An antibody Fv against a plasmid stabilization protein

A phenylalanine, large and aromatic, follows a glycine and a leucine in one loop of the target, a plasmid stabilization protein from the Parcubacteria group. An antibody Fv was varied against this protein, each variant being compared with its parent, the best design up to that point. All structures and binding effects were computed rather than measured.

Target sequence, possibly one domain of the protein: MTRIFFRPKALAGLGVAPRKYQLIINEAIRILEQGLFPPHTKKLEDSMDGYRTRVGRWRILFTLKSGEIEVVDIFLKKGKSDYKRRY

Starting Fv: VH: QVQLQQSGDDLVKPGASVKLSCKASGYTFTDHHIDWIKQRPGQGLEWIGRINPKSGTTYYNEIFKGKATLTVDISSSTAYIQLSSLSSEDSAVYFCARLLPYYNALGYWGQGTSVTVSS VL: DIQMTQSPASLSASVGETVTITCRTSGDKNGIMAWYQQKQGKSPQLLVYNTKNLADGVPSRFSGSGSVTQYTLKISSLQPEDFGNYYCQHLNHESTTFGGGTKVEIK

The predicted pose of the binder on its target:
Amino acid sequence: MTRIFFRPKALAGLGVAPRKYQLIINEAIRILEQGLFPPHTKKLEDSMDGYRTRVGRWRILFTLKSGEIEVVDIFLKKGKSDYKRRY
Amino acid sequence: QVQLQQSGDDLVKPGASVKLSCKASGYTFTDHHIDWIKQRPGQGLEWIGRINPKSGTTYYNEIFKGKATLTVDISSSTAYIQLSSLSSEDSAVYFCARLLPYYNALGYWGQGTSVTVSS
Amino acid sequence: DIQMTQSPASLSASVGETVTITCRTSGDKNGIMAWYQQKQGKSPQLLVYNTKNLADGVPSRFSGSGSVTQYTLKISSLQPEDFGNYYCQHLNHESTTFGGGTKVEIK
């Protein structure tokens, strides 16, 4: 099991998501806890340890460092986004 | 040291069932998924399925649904595959392998169990 | 469904040569590709994970590369112990998929 930590912004983003997406996002987090990447997970080239998982128009930004995951942000993508600035 | 020790080879008759075991040691059994892989003589690797030992959740290659059943016994740190309604096409070596977290790869493999189906 | 086409199916090369094995996929695999070596009668051994990272103990003559839908294993300066079968592999939380394999024969 991998320890998963949430930044306050990520918790706030999850809290404002519609219930349908809260369930899907929580499932993605559970998959991460099990040591696997959820569907539509991509390593971000401009980030040292940064990843993003896509759920519809929602994004889960996280880092994987020293065997631990920090969920940096959870947000609805409304247009082009600069993931780097959210870290 | 991580080890996956598989059960001994089996000679079985068509129509029978067989249950193969994979005993894990050197790590916390419930922390890692186990995959099962089939290899027919002279052929490539074919994924059968995956089991999460903590939850018992299983995932199957569609072609093995109805053929293979994956289970675990947490108390003995052992994963099992049961193969039903055996035919000559089931004659193969069966491997168990442990998933490496975030490597997205199978880093530890059992030695394989050969199943031979003959009349 | 993930479809993976591994090529070539077999090759023959001399000691000291460089060979390249390719996996092409039906969709973007996001840098999630592994490579295995299997010698006859043995279990597969992990060589490369997440496209380019060598597993512990793997000689530096092995290297991986690729992105999106095309991934490559390169063996530089082939040694006699490198003969055998090679497989690419992708996985996600629900499945694992192997390429068809490449048999490497050394003269």

Numbering is sequential along each chain and follows no antibody scheme. Binder residues are marked VH or VL, and all others belong to the target.

The VH Y102V mutation, in CDR-H3, was predicted to hurt binding. It replaced a large aromatic side chain with a short branched one. Neither the starting Fv nor the variant could be placed reliably on the target, so contacts could not explain the loss. The starting design remained the parent.

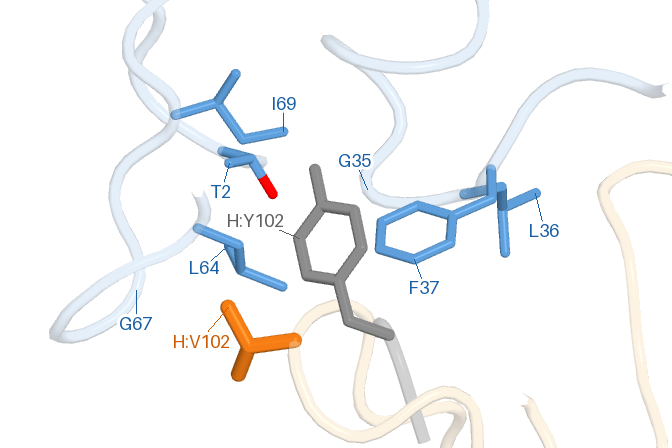
VH Y102V, with the old side chain in gray, the new one in orange and target residues including G35, L36 and F37 in blue. Throughout, dashed lines are the polar contacts of just the one model drawn; the text goes by what most predictions agree on, which may be fewer bonds.

For binding to the target, the combination of VH D31S, VH L99I and VL T51A was computed to be favorable. A defined pose emerged, in which VH I99 of CDR-H3 lay against G35 and L36 and VH S31 of CDR-H1 grazed M1. VL A51, in CDR-L2, made no lasting contact. This comparison could not divide the credit, and all three mutations were carried forward.

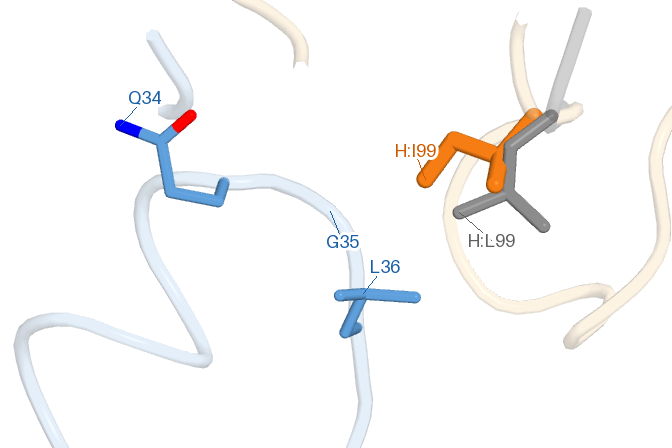
VH L99I beside target Q34, G35 and L36.

VH S31N, VH I99R and VH Y102K together were likely a large setback. In the parent, VH Y102 nestled among T2, L32, G35, L36, F37, L64 and I69. It hydrogen-bonded to T2 and the L32 backbone, while its own main chain bonded to that of G35. The variant had no dependable pose and was dropped. Positive charges at VH 99 and 102 plausibly suited this largely nonpolar patch poorly.

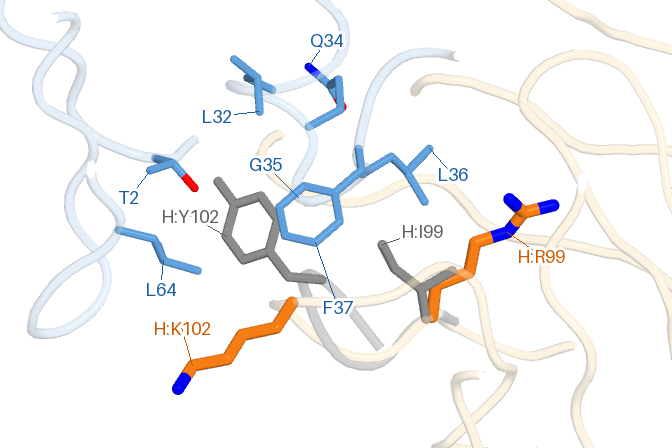
VH Y102K and VH I99R laid onto the parent's pose, near target L32, G35, L36 and F37.

The expected effect of VH T30N, VH S31R, VH Y102L and VL L91V was much weaker binding. In the parent, VH T30 and VH S31 had only brushed M1, as VL L91 of CDR-L3 had brushed L36. The tyrosine therefore had the most to lose, and leucine offered neither its ring nor its hydroxyl, although its share was not isolated. No reliable pose remained, and the parent was kept.

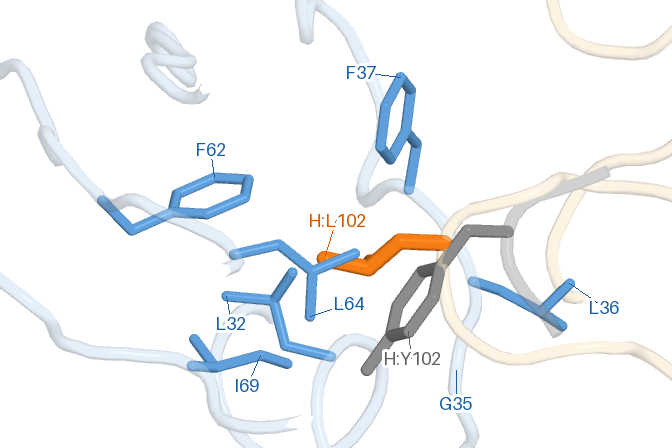
VH Y102L among target L32, L36, F37, L64 and I69.

As a result of VH H32Y, VH Y102Q and VL L91I, much predicted affinity was lost. VH H32 had made no lasting contact and VL L91 only a faint one, so suspicion again fell on VH 102. Glutamine can form hydrogen bonds but has no broad ring to set against nonpolar neighbors. The pose became uncertain, and the variant was discarded.

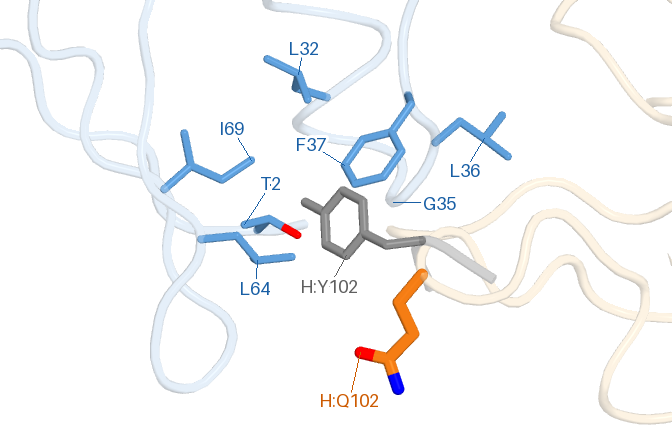
VH Y102Q laid onto the parent's pose, near target T2, L32, F37 and L64.

VL I32M, in CDR-L1, made the Fv bind the target better in the model. The isoleucine had made no persistent contact, whereas the longer, more flexible methionine just reached F37, P38 and P39. VH N104 also came to rest against L36, so part of the gain may have been indirect. This variant became the parent.

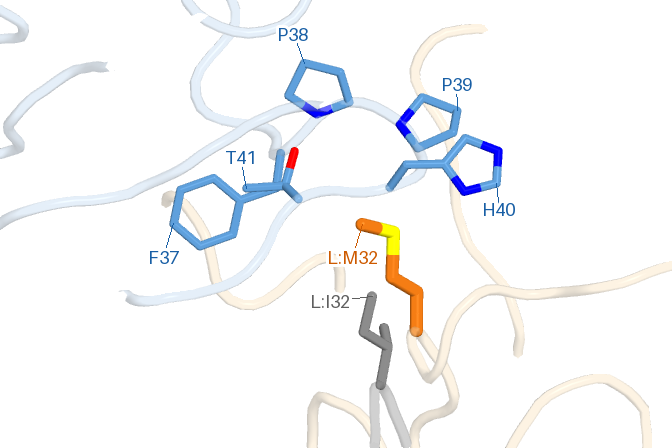
VL I32M beside target F37, P38 and P39.

The VH N104I mutation, in CDR-H3, was predicted to hurt binding severely. The asparagine had lain against L36 while hydrogen-bonding to the backbone of F37. Isoleucine is of similar size but has no polar group to satisfy that backbone, which may explain why the variant had no settled pose. Asparagine was retained.

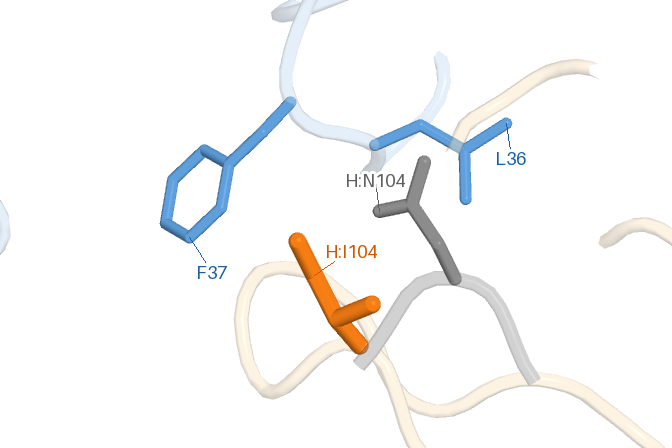
VH N104I beside target L36 and F37.

Against this target, VH Y102N was computed to be highly unfavorable. With the tyrosine alone replaced, the Fv could no longer be placed with confidence. A short amide presumably could not both fill the space between L32, F37, L64 and I69 and reach the tyrosine's hydrogen-bonding partners. The parent stood.

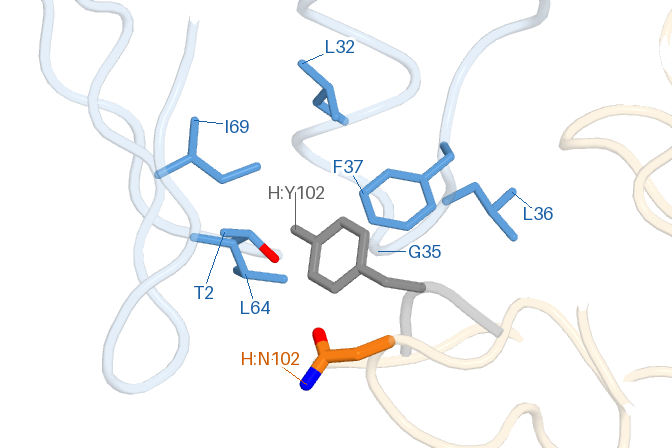
VH Y102N laid onto the parent's pose, near target T2, L32, F37 and I69.

VH P101K, in CDR-H3, was likely an improvement. The proline had only skimmed G35. Lysine packed against that residue and added hydrogen bonds to T2 and the backbone of M1, its long stem and polar tip apparently spanning the gap between the loop and the target's amino terminus. The mutation was carried forward.

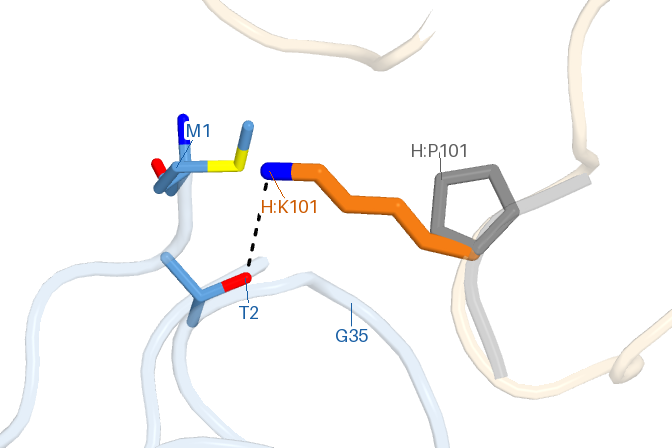
VH P101K beside target M1, T2 and G35.

The expected effect of VH K101L was much weaker binding. Leucine preserved the packing against G35 but gave up the hydrogen bonds to M1 and T2. This suggested that the lysine's value lay mainly in its polar contacts, and it stayed in the parent.

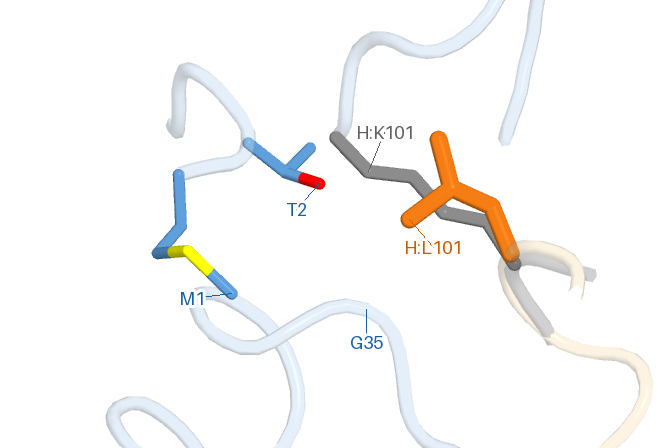
VH K101L beside target M1, T2 and G35.

As a result of VL N30G, in CDR-L1, predicted affinity was neither appreciably gained nor lost. The asparagine's hydrogen bond to H40 gave way to a bond between the main chains, and VL D28 also bonded to H40. Meanwhile, VH I99 lost its packing against G35 and L36. Gains and losses may have cancelled, and the mutation was not adopted.

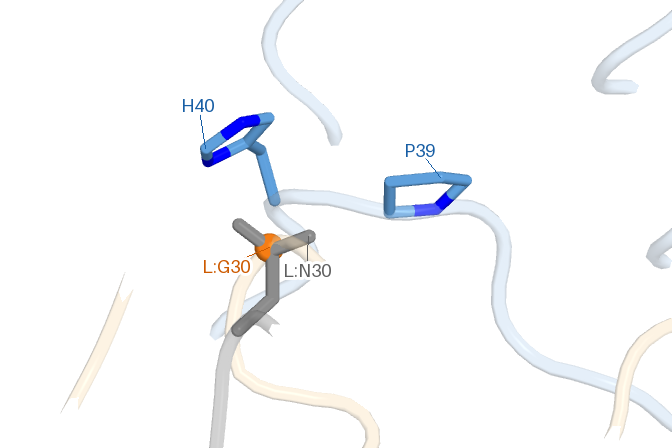
VL N30G beside target P39 and H40.

VH S31D, a return to the starting residue, made the Fv bind far worse in the model. The serine's main chain had by now formed a hydrogen bond with that of M1. Aspartate merely grazed M1, and VH I99 lost contact with G35. The larger, charged side chain may have prevented the backbones from meeting. Serine was kept, and the result suggested that it had contributed to the earlier triple mutation's gain.

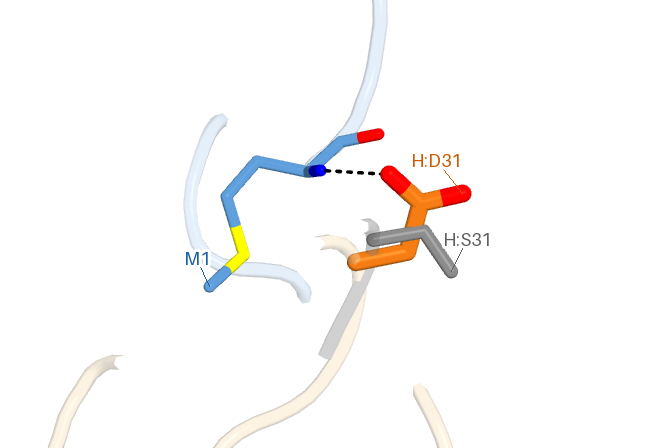
VH S31D beside target M1.

The VH N104L mutation was predicted to hurt binding greatly. Where asparagine had engaged L36 and the F37 backbone, leucine, like isoleucine, left no trustworthy pose. That differently branched side chains fared alike pointed to the missing amide more than to one awkward shape. The parent was unchanged.

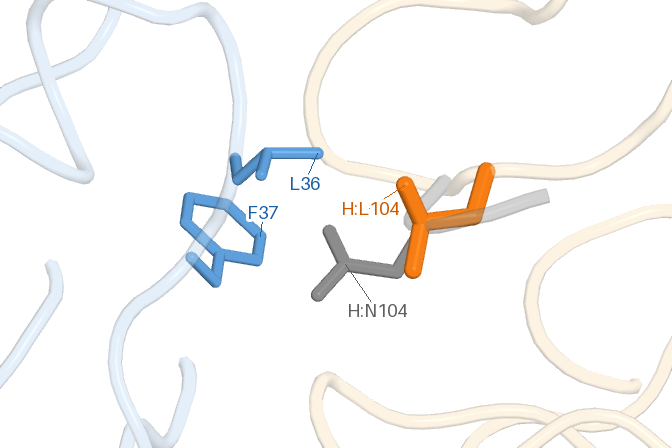
VH N104L beside target L36 and F37.

For binding to the target, VH L100I with VL K29S, VL N50Q and VL H93P was computed to be favorable. In CDR-L3, VL H93 had hydrogen-bonded to E27 and rested on I31 of the target helix. Proline gave up that bond but covered both I31 and L36 with its nonpolar ring. VL Q50 lightly touched F37, while VH 100 and VL 29 had no stable contact before or after. The gain came despite VL E94 approaching the like-charged E27. Proline was a plausible contributor but was not tested alone, and all four mutations entered the parent.

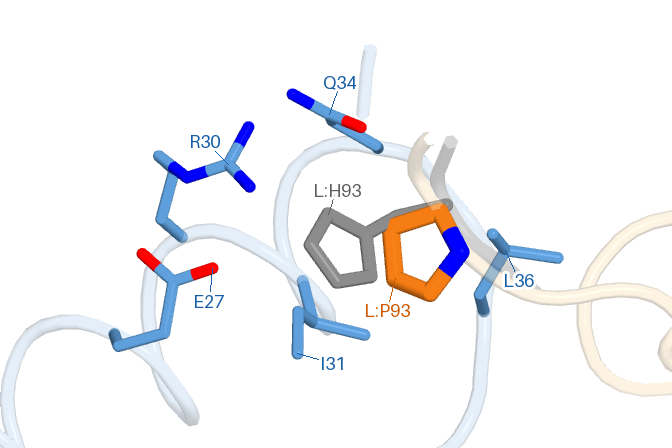
VL H93P beside target E27, I31 and L36.

VH I99R, this time alone, was likely a major setback. The isoleucine had lain against G35 and L36, whose side chains offer nothing to offset a buried charge. Arginine's charge, its length or both probably accounted for the loss of a defined pose, and isoleucine was retained.

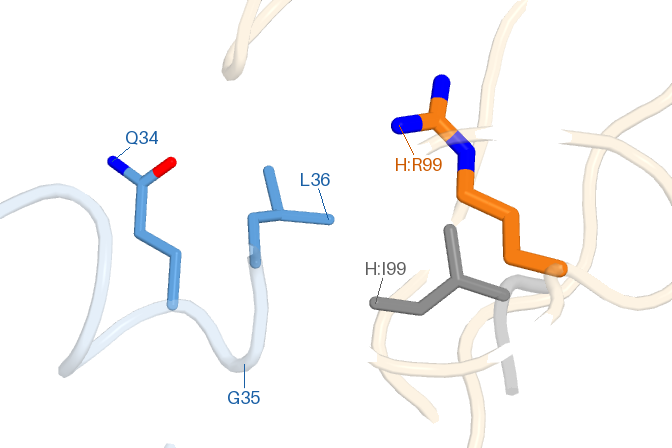
VH I99R beside target Q34, G35 and L36.

The expected effect of VH S31G, VH Y59H and VH N104G was weaker binding. VH G31 kept the main-chain bond with M1, but VH H59, in CDR-H2, lost the tyrosine's faint contact with R30 and Q34, and VH G104 let go of L36 and F37. Hydrogen bonds from VH K101 to the M1 backbone and from VL N30 to H40 also disappeared. The variant was dropped, though its pose survived, hinting that an empty space at VH 104 was tolerated better than nonpolar bulk.

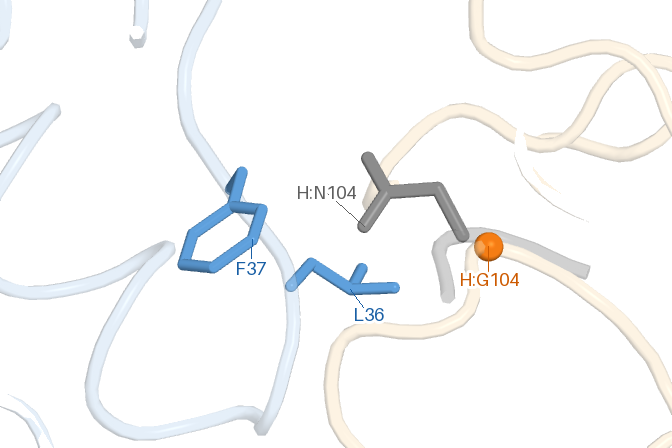
VH N104G beside target L36 and F37.

As a result of VH H32L, VH I99M, VH K101L and VH Y102G, predicted affinity was lost. VH G102 retained only the main-chain bond with G35. VH L101 lacked the lysine's hydrogen bonds but spread over T2, G35, L64 and G67, while VH M99 still covered G35 and L36, and VH L32 brushed T2, Q34 and G35. M1 exchanged its backbone partner, VH S31, for VH T30 and also met VH N52. The VL N30 bond to H40 and the VL M32 packing against F37 were lost. The parent stood, but the penalty was milder than for VH K101L or VH Y102N alone, perhaps because glycine let the neighboring leucine occupy some of the tyrosine's space.

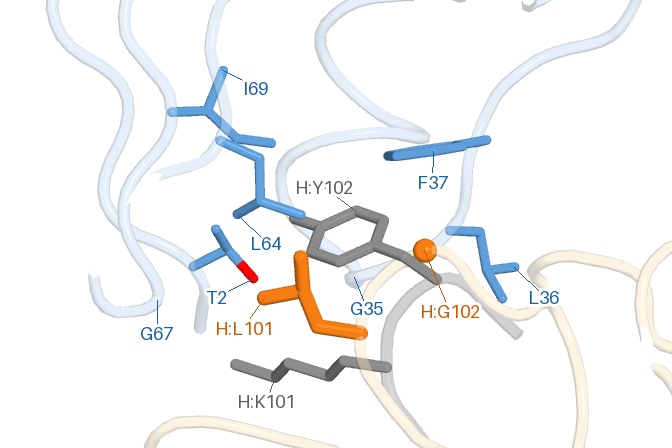
VH Y102G and VH K101L among target T2, G35, L64 and G67.

VH I99V, VL N30G and VL L91V made the Fv bind far worse in the model. All three shortened a side chain. VH V99 scarcely reached L36, VL V91 lost it, and VL G30 traded packing against P39 and a bond to H40 for glancing contacts with H40, T41 and K42. The hydrogen bonds of VH S31 and VH K101 to the amino-terminal residues also went. New contacts of VH H33 with L36, and of VH Y103 and the VH Y102 backbone with F37, did not compensate. Because VL N30G had been neutral in an earlier parent, the valines were the likelier cause, though neither was isolated. The variant was discarded.

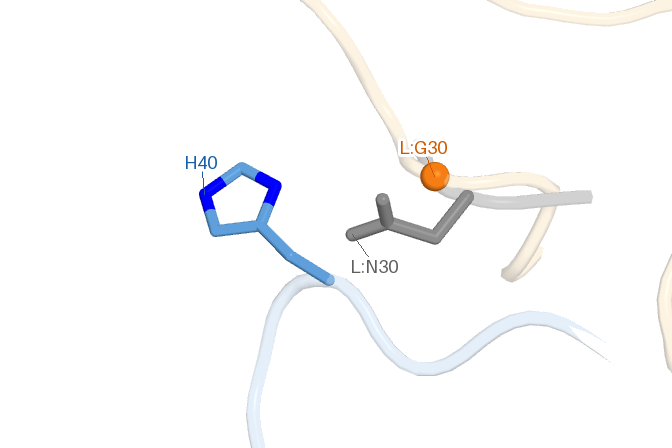
VL N30G beside target H40, with the parent laid onto the variant's pose.

The best design overall thus carried VH D31S, L99I, L100I and P101K, together with VL K29S, I32M, N50Q, T51A and H93P. It had a confidently modelled interface and was predicted to bind far better than the starting Fv.

Final Fv: VH: QVQLQQSGDDLVKPGASVKLSCKASGYTFTSHHIDWIKQRPGQGLEWIGRINPKSGTTYYNEIFKGKATLTVDISSSTAYIQLSSLSSEDSAVYFCARIIKYYNALGYWGQGTSVTVSS VL: DIQMTQSPASLSASVGETVTITCRTSGDSNGMMAWYQQKQGKSPQLLVYQAKNLADGVPSRFSGSGSVTQYTLKISSLQPEDFGNYYCQHLNPESTTFGGGTKVEIK

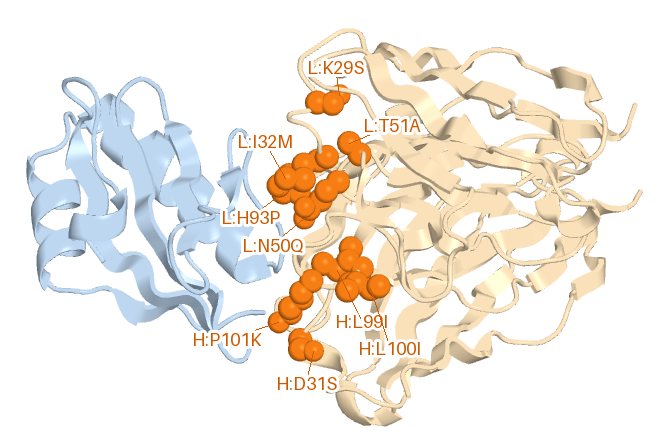
The final complex, with the target in pale blue, the binder in pale orange and side chains that differ from the start as orange spheres.

The predictions favored a binder that covered the target's G35, L36 and F37 loop with nonpolar surface while satisfying the nearby backbone. CDR-H3 carried most of this interface. The preferred residues were tyrosine at VH 102, to fill the space toward L32, L64 and I69 and form hydrogen bonds there; asparagine at VH 104, for the F37 backbone; lysine at VH 101, to reach M1 and T2; and a sizeable nonpolar side chain such as isoleucine at VH 99. A small, uncharged residue at VH 31 suited close approach to M1.

Around this core, the favored design set VL M32 against F37, VL L91 against L36 and VL P93 against I31 and L36. VH H33 on Q34 and a salt bridge from VL E94 to R30 were present but untested, while VL N30 appeared replaceable. The predictions argued against replacing VH Y102, against arginine at VH 99 or aspartate at VH 31, against exchanging the polar groups at VH 101 and 104 for hydrocarbon, and, less certainly, against shortening the side chains around L36.